# Substitutions in a minibinder directed against a terminase

The target was a terminase from Spongiibacteraceae.

Target sequence: MTPAERHRQRMAAKVEAEKNADPANSQNHTAYERQLVLLAEHKRMLKGIQSIEKKIELKKQLIPEYQSYLKGILEADKGGADEVVTTLLLWCIDAGEYYAALSLASYCLRHKLPTPDAHQRTMGTVIAEEFADYSLKGVDEITLDMLEEVRSLTAEQDMPDQVRAKLHKAIGYLLRDTNKPAALEELKRALELNTAAGVKKDIEKLEREIKAAASQ

Starting minibinder: MSKTTKINIFIIEAWQAGDKDAQKLYKELRKAKGSDPEAIAEIYRRYLRRRRDDDDDDDDDDRELLEEIEEL

Computed backbone of the complex, before any changes:
């Protein structure tokens, strides 16, 4: 697909998003409806797979089909209800498309969009917890800069204290080898939010290491 | 449109192009979001020039994108 063709597809999605944000046009969402049909098909394919690893591999293959639609939605910036955008945010996190995920997260949080299953977790909670959980599992592709962006994006979001504690813990763990005082601050904040965060020994170790470095 | 929204759109565009350097672009643009618009525009111009070296010559689309960047 040429850049000119990508531009035309982007503009078409932008026009549809502007129409879809208008309540009078909410029932005439042809581009959104086509994406929902595609999404439903892809969700059925994923349902047929039990292995989480294989689901992730399939998501990596399916996600590109949504890229032009997503770009048009972000360009229009209208904030209409959109299950495609919110679902693709979650798929991008699972699939390791973290920069795309952060772009979509910025849009979804600014417009206060609910998760696809809004009765379980708010969008801010999902974003913070999923990024923190993957980082704590050792996914190296999640960098300190990304987690700091997640913290910034979710700073005004209400979430369970234990979720926010996970985010501070993940940030602290990425700082341990390069900035021990900052890591200590983050881990102490995690402990303040959640006494069960599992960071007390890490704090004690950091305090000893900082003290030892100051004696040199 | 805010500068942050434009930066996020540029990241999606790099991702759509299949550029493995989208991570680097995002990091540079995020670092620069408090800087003057010319610094931001120059980061993205360098990215577009590299992408174009790997692809067909589509100067009209690149011109339009550069104009959008310069509005940051």
């Amino acid at each position: 697909m040429t850049p000119a063709e990508r531009h035309r597809q982007r503009m078409a999605a932008k026009v549809e998003a502007e129409k879809n944000a208008d309540p009078a046009n909410s029932q005439n969402h042809t581009a959104y409806e086509r994406q929902l049909v595609l999404l439903a098909e892809h969700k059925r394919m994923l349902k047929g797979i039990q292995s989480i690893e294989k689901k992730i591999e399939l998501k990596k293959q399916l996600i590109p089909e949504y890229q032009s639609y997503l770009k048009g939605i972000l360009e229009a910036d209208k904030g209409g209800a959109d299950e495609v955008v919110t679902t693709l945010l979650l798929w991008c996190i699972d699939a390791g498309e973290y920069y795309a995920a952060l772009s979509l997260a910025s849009y979804c949080l600014r417009h206060k969009l609910p998760t696809p299953d809004a009765h379980q977790r708010t969008m801010g909670t999902v974003i913070a917890e999923e990024f923190a959980d993957y980082s704590l599992k050792g996914v190296d592709e999640i960098t300190l800069d990304m987690l700091e962006e997640v913290r910034s994006l979710t700073a005004e979001q209400d979430m369970p204290d234990q979720v926010r504690a996970k985010l501070h813990k993940a940030i602290g763990y990425l700082l341990r080898d390069t900035n021990k005082p900052a890591a200590l601050e983050e881990l102490k904040r995690a402990l303040e939010l959640n006494t069960a965060a599992g960071v007390k020994k890490d704090i004690e170790k950091l305090e000893r290491e900082i003290k030892a470095a100051a004696s040199q | 449109m805010s500068k942050t929204t434009k930066i996020n759109i540029f990241i999606i565009e790099a991702w759509q192009a299949g550029d493995k350097d989208a991570q680097k672009l995002y990091k540079e643009l995020r670092k620069a979001k408090g800087s003057d618009p010319e610094a931001i525009a120059e980061i993205y111009r360098r990215y577009l020039r590299r992408r174009r070296d790997d692809d067909d010559d589509d100067d009209d689309d690149d011109r339009e994108l550069l104009e959008e960047i310069e509005e940051l």

Every structure and binding outcome described here was computed rather than measured.

## 1. Y26A and R30K

The Y26A/R30K variant was predicted to bind about as strongly as its parent, the starting design. In binder helix 2, an aromatic ring was removed and one positive side chain replaced another. Neither protein could be placed reliably on the target, so no contacts could be compared. The parent, meaning the best design so far, was retained.

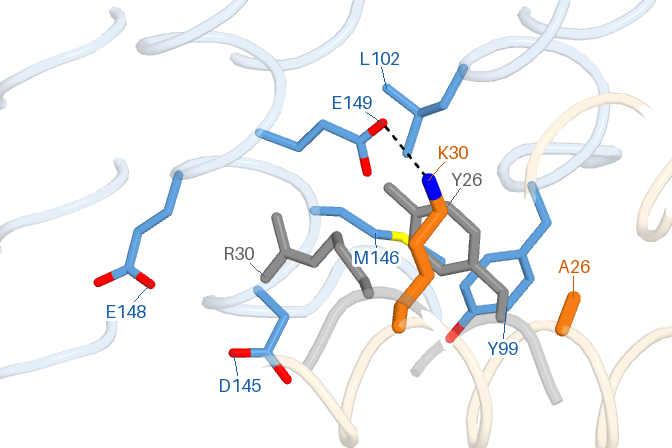
R30K and Y26A near target Y99, L102, M146 and E149, with old side chains in gray, new ones in orange and target residues in blue. Each close-up shows one of several predicted models, with close polar atoms joined by dashes; the description keeps to bonds found in a majority of the models.

## 2. Q16L, D61Q and L65E

The predicted affinity of the Q16L/D61Q/L65E variant was lower than that of the parent. Helix 1 exchanged an amide for a hydrophobic group, while helix 4 lost one negative charge and gained another in place of a leucine. The modelled binding mode was too uncertain to explain the decline, and the variant was discarded.

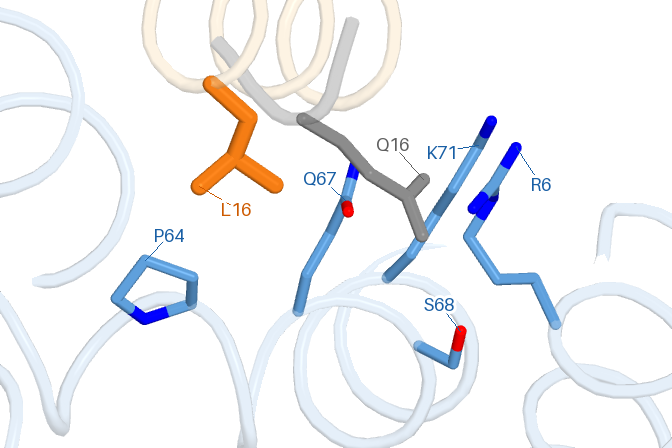
Q16L beside target P64, Q67, S68 and K71.

## 3. N8Y, R30N and L65D

Upon N8Y, R30N and L65D, the complex was predicted to form less readily. These substitutions put a bulky ring on helix 1, took a positive charge from helix 2 and added an acid to helix 4. Without a dependable structure, none could be singled out, and none was kept.

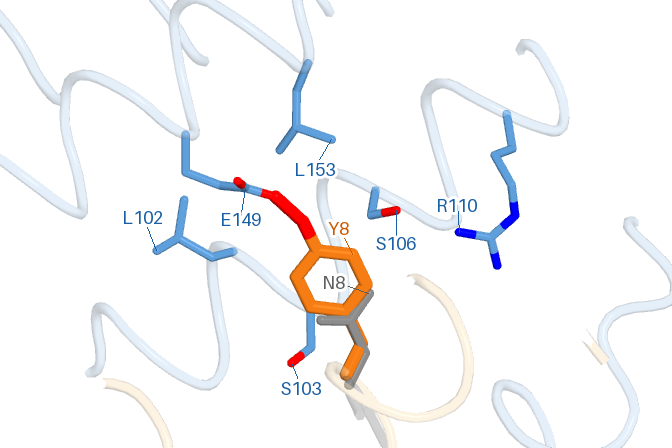
N8Y with target S103, S106, R110 and E149.

## 4. T5Y, W15K and Q23R

For this binder, T5Y, W15K and Q23R together hindered predicted binding. Helix 1 gained a tyrosine but traded its tryptophan for lysine, and helix 2 gained an arginine. Losing the indole may have removed useful hydrophobic surface, although no reliable contacts were available to confirm this. The parent was unchanged.

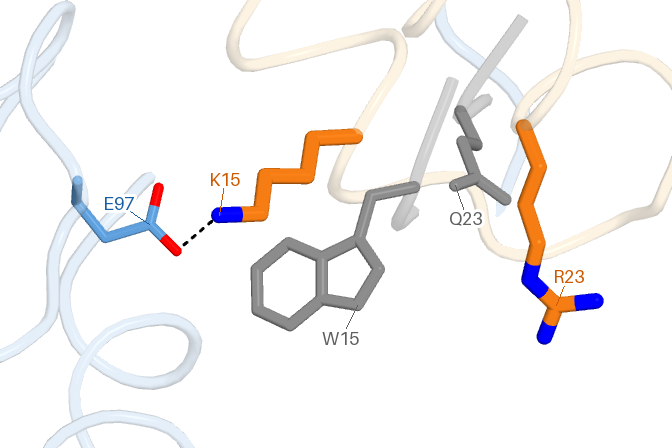
W15K and Q23R near target E97, with the old binder superimposed on the new pose.

## 5. T5Y and D58W

With T5Y and D58W, the modelled hold of the binder on the target loosened. Both replaced small polar residues with large aromatics, in helix 1 and an acidic loop respectively. The added surface did not produce a defined interface, and the pair was dropped.

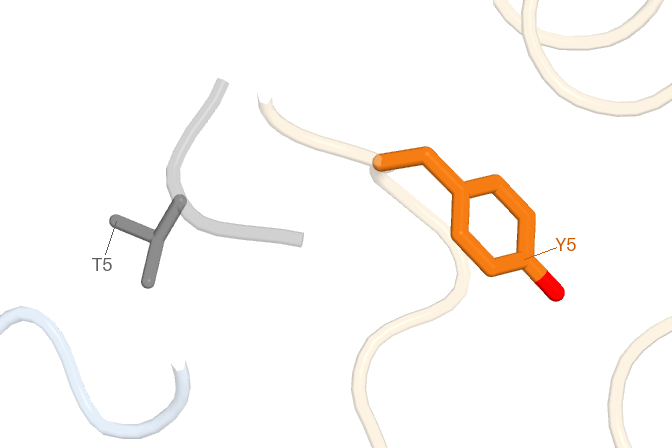
T5Y, with the old binder superimposed on the new pose and no target residue close enough to be drawn.

## 6. Y26R and D58Y

The Y26R/D58Y variant was expected to bind less strongly than the parent. Arginine in helix 2 and the loss of a loop aspartate both made the binder less negative. Its position on the target remained unresolved, as did the cause of the loss, and the parent was kept.

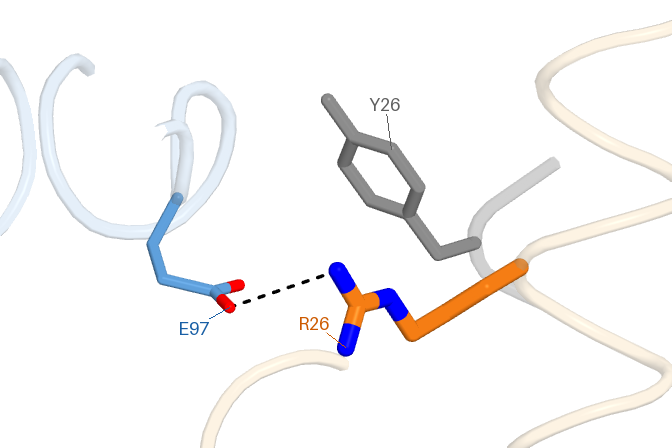
Y26R near target E97, with the old binder overlaid on the new pose.

## 7. Q16E and D61L

The computed affinity of the Q16E/D61L variant seemed about the same as the parent's. Helix 1 gained a negative charge with little change in shape, and helix 4 lost one, preserving the net charge. No clear binding mode emerged, and neither substitution was carried forward.

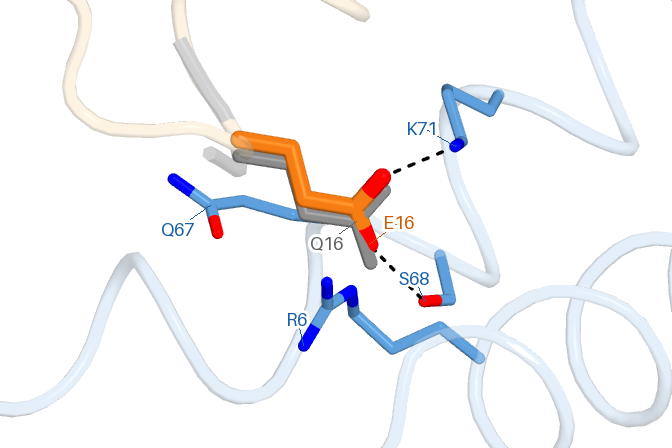
Q16E beside target R6, Q67, S68 and K71.

## 8. I12Y, R30N and E64N

Upon I12Y, R30N and E64N, the modelled complex formed less readily. A branched aliphatic residue in helix 1 became a larger aromatic, and asparagine replaced charged residues in helices 2 and 4. Either the added bulk or the low helix propensity of asparagine could have contributed, but the uncertain structure could not distinguish them. The variant was set aside.

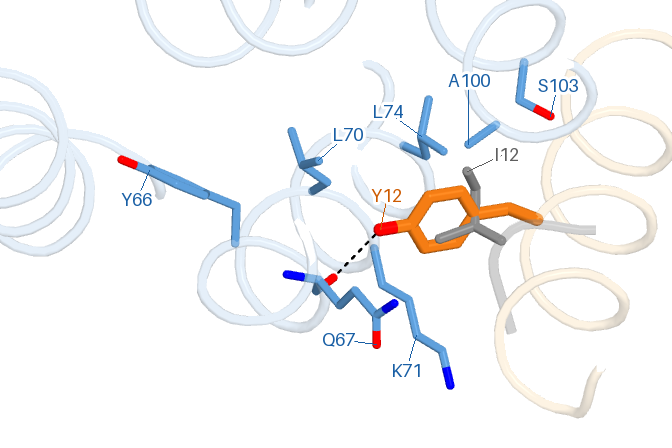
I12Y among target L70, K71, L74, A100 and S103.

## 9. T5Y and W15Y

In combination, T5Y and W15Y were predicted to hinder binding. Both lay in helix 1, and position 15 stayed aromatic, though smaller. Every variant containing T5Y had now fared worse, but always with other substitutions and without trustworthy contacts, so its own effect remained unknown. The parent was retained.

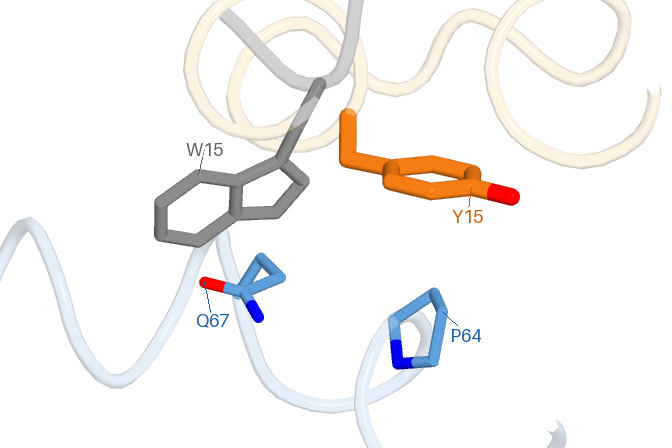
W15Y near target P64 and Q67, with the old binder superimposed on the new pose.

## 10. Y26E and R30D

With Y26E and R30D, the binder's predicted hold weakened. Two acids now sat about a turn apart on helix 2, where they might have repelled each other or acidic target residues. No dependable placement supported either explanation, and both were discarded.

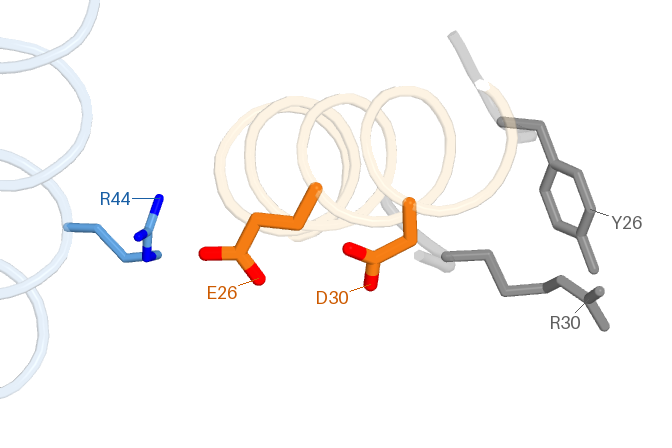
Y26E and R30D near target R44, with the old binder overlaid on the new pose.

## 11. E13K, Q16D and Y26K

The E13K/Q16D/Y26K variant was predicted to bind less strongly. It reversed one charge and added another on helix 1, and replaced the ring at position 26 of helix 2 with a flexible cation. The interface again remained undefined, and the starting design continued as parent.

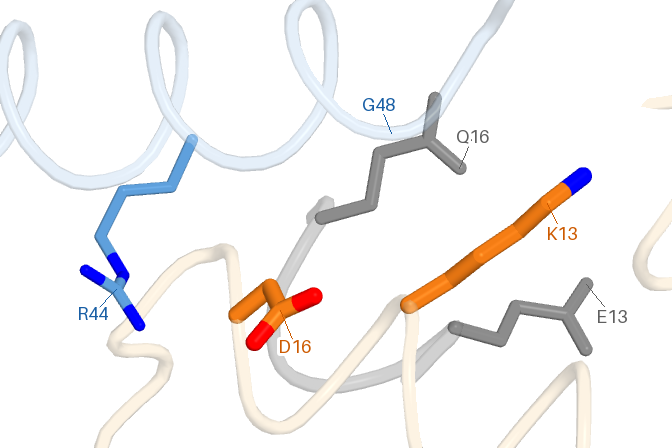
Q16D and E13K near target R44 and G48, with the old binder superimposed on the new pose.

## 12. Q23A

The predicted affinity of the Q23A variant was higher than that of the parent. The binder could now be placed with confidence, with A23 in helix 2 resting against target Y99. Because this substitution was made alone, the gain could be assigned to it. A methyl group plausibly let the helix approach the ring more closely than a long polar side chain did, and alanine also favors helices. This reading was compatible with the earlier loss in the variant containing Q23R. The Q23A variant became the parent.

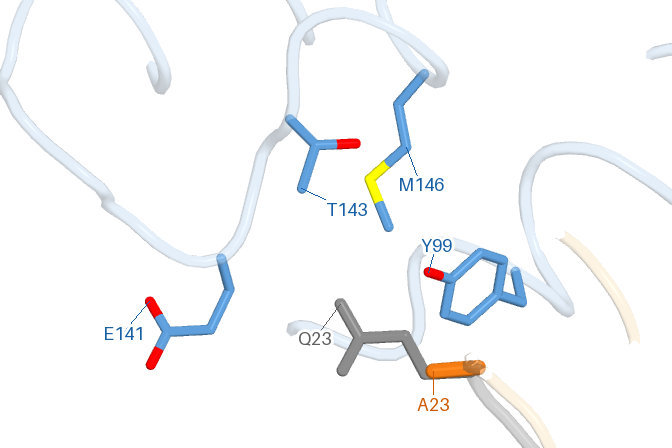
Q23A with target Y99, E141, T143 and M146.

## 13. I12H

Upon I12H, the complex was predicted to form far less readily. In the parent, I12 in helix 1 lay against target K71, L74, A100 and S103, whereas the histidine variant had no reliable placement. A polar ring probably suited this patch poorly, since leucine, alanine and the stem of a lysine offer mainly hydrocarbon. The earlier variant containing I12Y fitted the same interpretation. Isoleucine was retained.

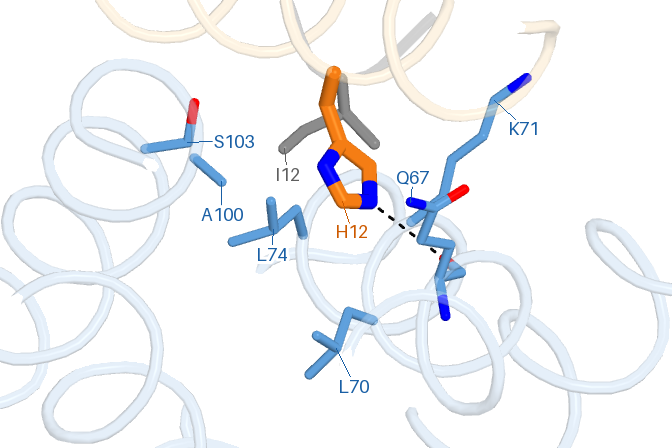
I12H among target L70, K71, L74, A100 and S103.

## 14. Y26R

For this binder, Y26R greatly hindered predicted binding. Y26 in helix 2 had packed against target Y99 and L102, and with arginine the defined binding mode disappeared. Charge was probably unwelcome beside this hydrophobic patch. Every variant with a charged residue at position 26 had fared worse, whereas the one containing Y26A had been about neutral, albeit in a poorly placed parent. Tyrosine was kept.

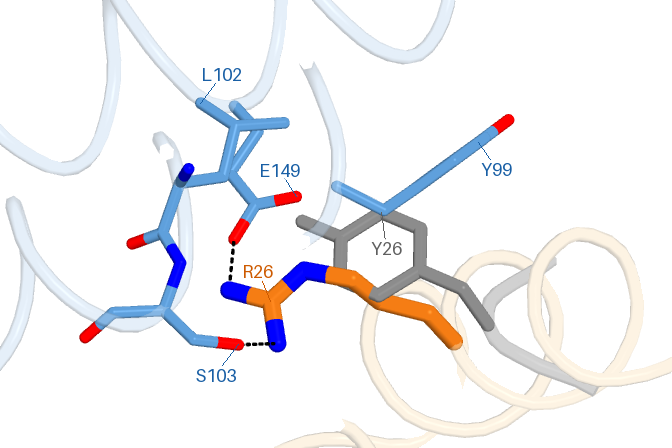
Y26R beside target Y99, L102, S103 and E149.

## 15. N8D and L65D

With N8D and L65D, the modelled hold on the target tightened. N8 in helix 1 had touched target S103 and hydrogen-bonded to target S106. D8 preserved these interactions and added a hydrogen bond to S103, consistent with a compact carboxylate accepting bonds from serine hydroxyls. Position 65 in helix 4 made no persistent target contact before or after. The contacts therefore pointed to N8D, although its effect was not isolated. Both substitutions were carried forward.

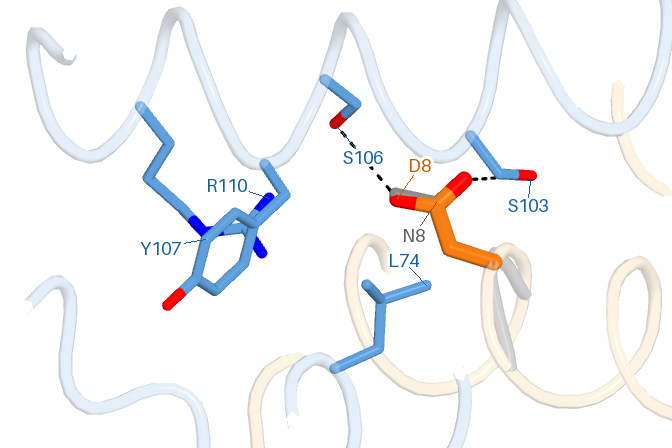
N8D with target S103, S106, Y107 and R110.

## 16. K27L and D59E

The K27L/D59E variant was expected to bind more strongly than its parent. K27 in helix 2 had only grazed target D145, whereas L27 nestled against target Y99, L102, M146 and E149. Position 59 in helix 4 had no stable target contact in either form.

Neighboring interactions also shifted. Binder K24 came to lie against target Y99 as binder Y26 lost that contact, and binder R30 gained a hydrogen bond to target S106. Less favorably, binder K33 lost its salt bridge to target E149, and binder E28 approached the like charge of target D145. Leucine covering a largely hydrophobic patch plausibly outweighed these costs, though a contribution from D59E could not be excluded. This variant became the parent.

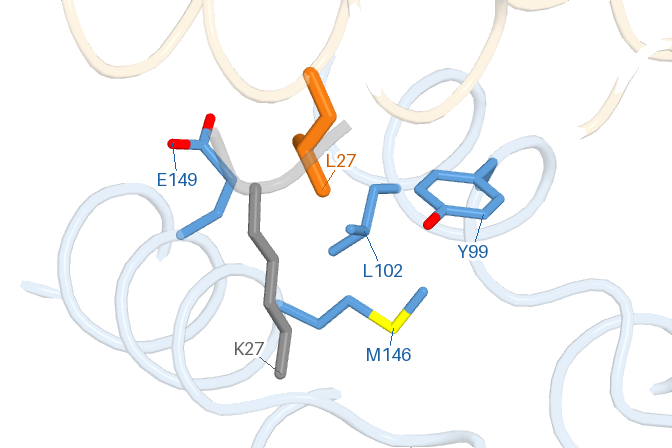
K27L with target Y99, L102, M146 and E149, with the old binder overlaid on the new pose.

## 17. I12L, Q16G and R30K

The computed affinity of the I12L/Q16G/R30K variant exceeded that of the parent. In helix 1, L12 kept the isoleucine's contacts with target K71 and A100 but exchanged target L74 and S103 for L70. Binder Q16 had packed against target Q67 and hydrogen-bonded to target S68, whereas G16 merely brushed Q67. In helix 2, K30 preserved the arginine's packing and salt bridge with target E149 but lost its hydrogen bond to target S106.

Elsewhere, salt bridges formed between binder D8 and target R110 and between binder K24 and target D145. D8 also lost a hydrogen bond to target S103 and neared the negative target E149, while binder W15 lost contact with target L70 and C92. A small reseating that improved charge pairing might have explained the gain, but these mixed changes identified no single cause. All three substitutions were kept.

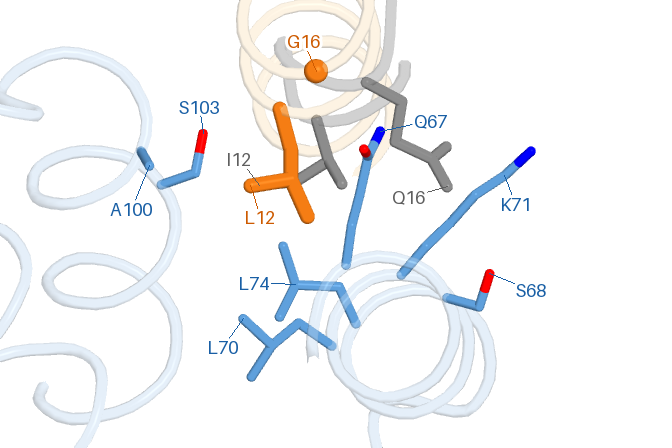
I12L and Q16G with target Q67, S68, L70, K71 and A100.

## 18. I9V

Upon I9V, the complex was predicted to form about as readily. The shorter side chain in helix 1 still lay against target L74 and E75 and also met target K71. Binder T5 gained packing and a hydrogen bond with target D77, while binder K24 lost its salt bridge to target D145. These changes may have offset one another, and the parent was retained with I9.

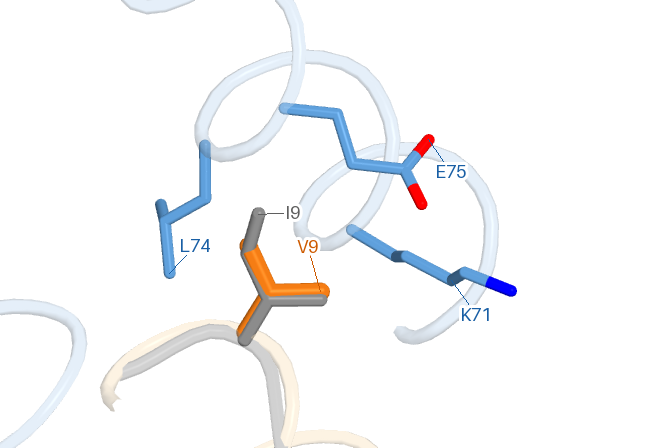
I9V beside target K71, L74 and E75.

## The final design

The best design was variant 17, which carried N8D, I12L, Q16G, Q23A, K27L, R30K, D59E and L65D. Its predicted binding was far better than that of the starting design, and its interface was modelled with confidence.

Final sequence: MSKTTKIDIFILEAWGAGDKDAAKLYLELKKAKGSDPEAIAEIYRRYLRRRRDDDDDDEDDDREDLEEIEEL

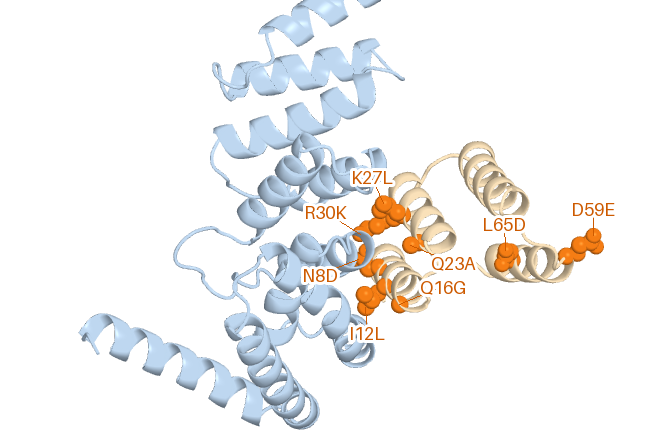
The whole final complex, with the target in pale blue, the binder in pale orange and side chains that differ from the start as orange spheres.

## What the target asked of a binder

The predictions favored a hydrophobic center built from binder helices 1 and 2. The clearest evidence, from single substitutions, supported a small residue at position 23 against target Y99, an aliphatic residue at position 12 near target K71 and A100, and tyrosine over arginine at position 26. Leucine at position 27, covering target Y99, L102 and M146, was supported as part of a pair, and position 9 accepted isoleucine or valine. In the final model, binder I11 also touched target Y99, while binder W15 lay against target I63, Q67 and A100 and hydrogen-bonded to target E97.

Around this center, the favored design offered complementary charges, although none was tested alone. A short acid at position 8 engaged target S106 and R110, and binder E13 paired with target K71. Lysines at binder positions 24, 30 and 31 met the acidic patch of target D145, E148 and E149.

The predictions most clearly disfavored histidine at position 12 and arginine at position 26. Less directly, they argued against other charges at 26, a long polar side chain at 23, tyrosine at 5, 8 or 12, replacement of W15, and loss of the positive charge at 30.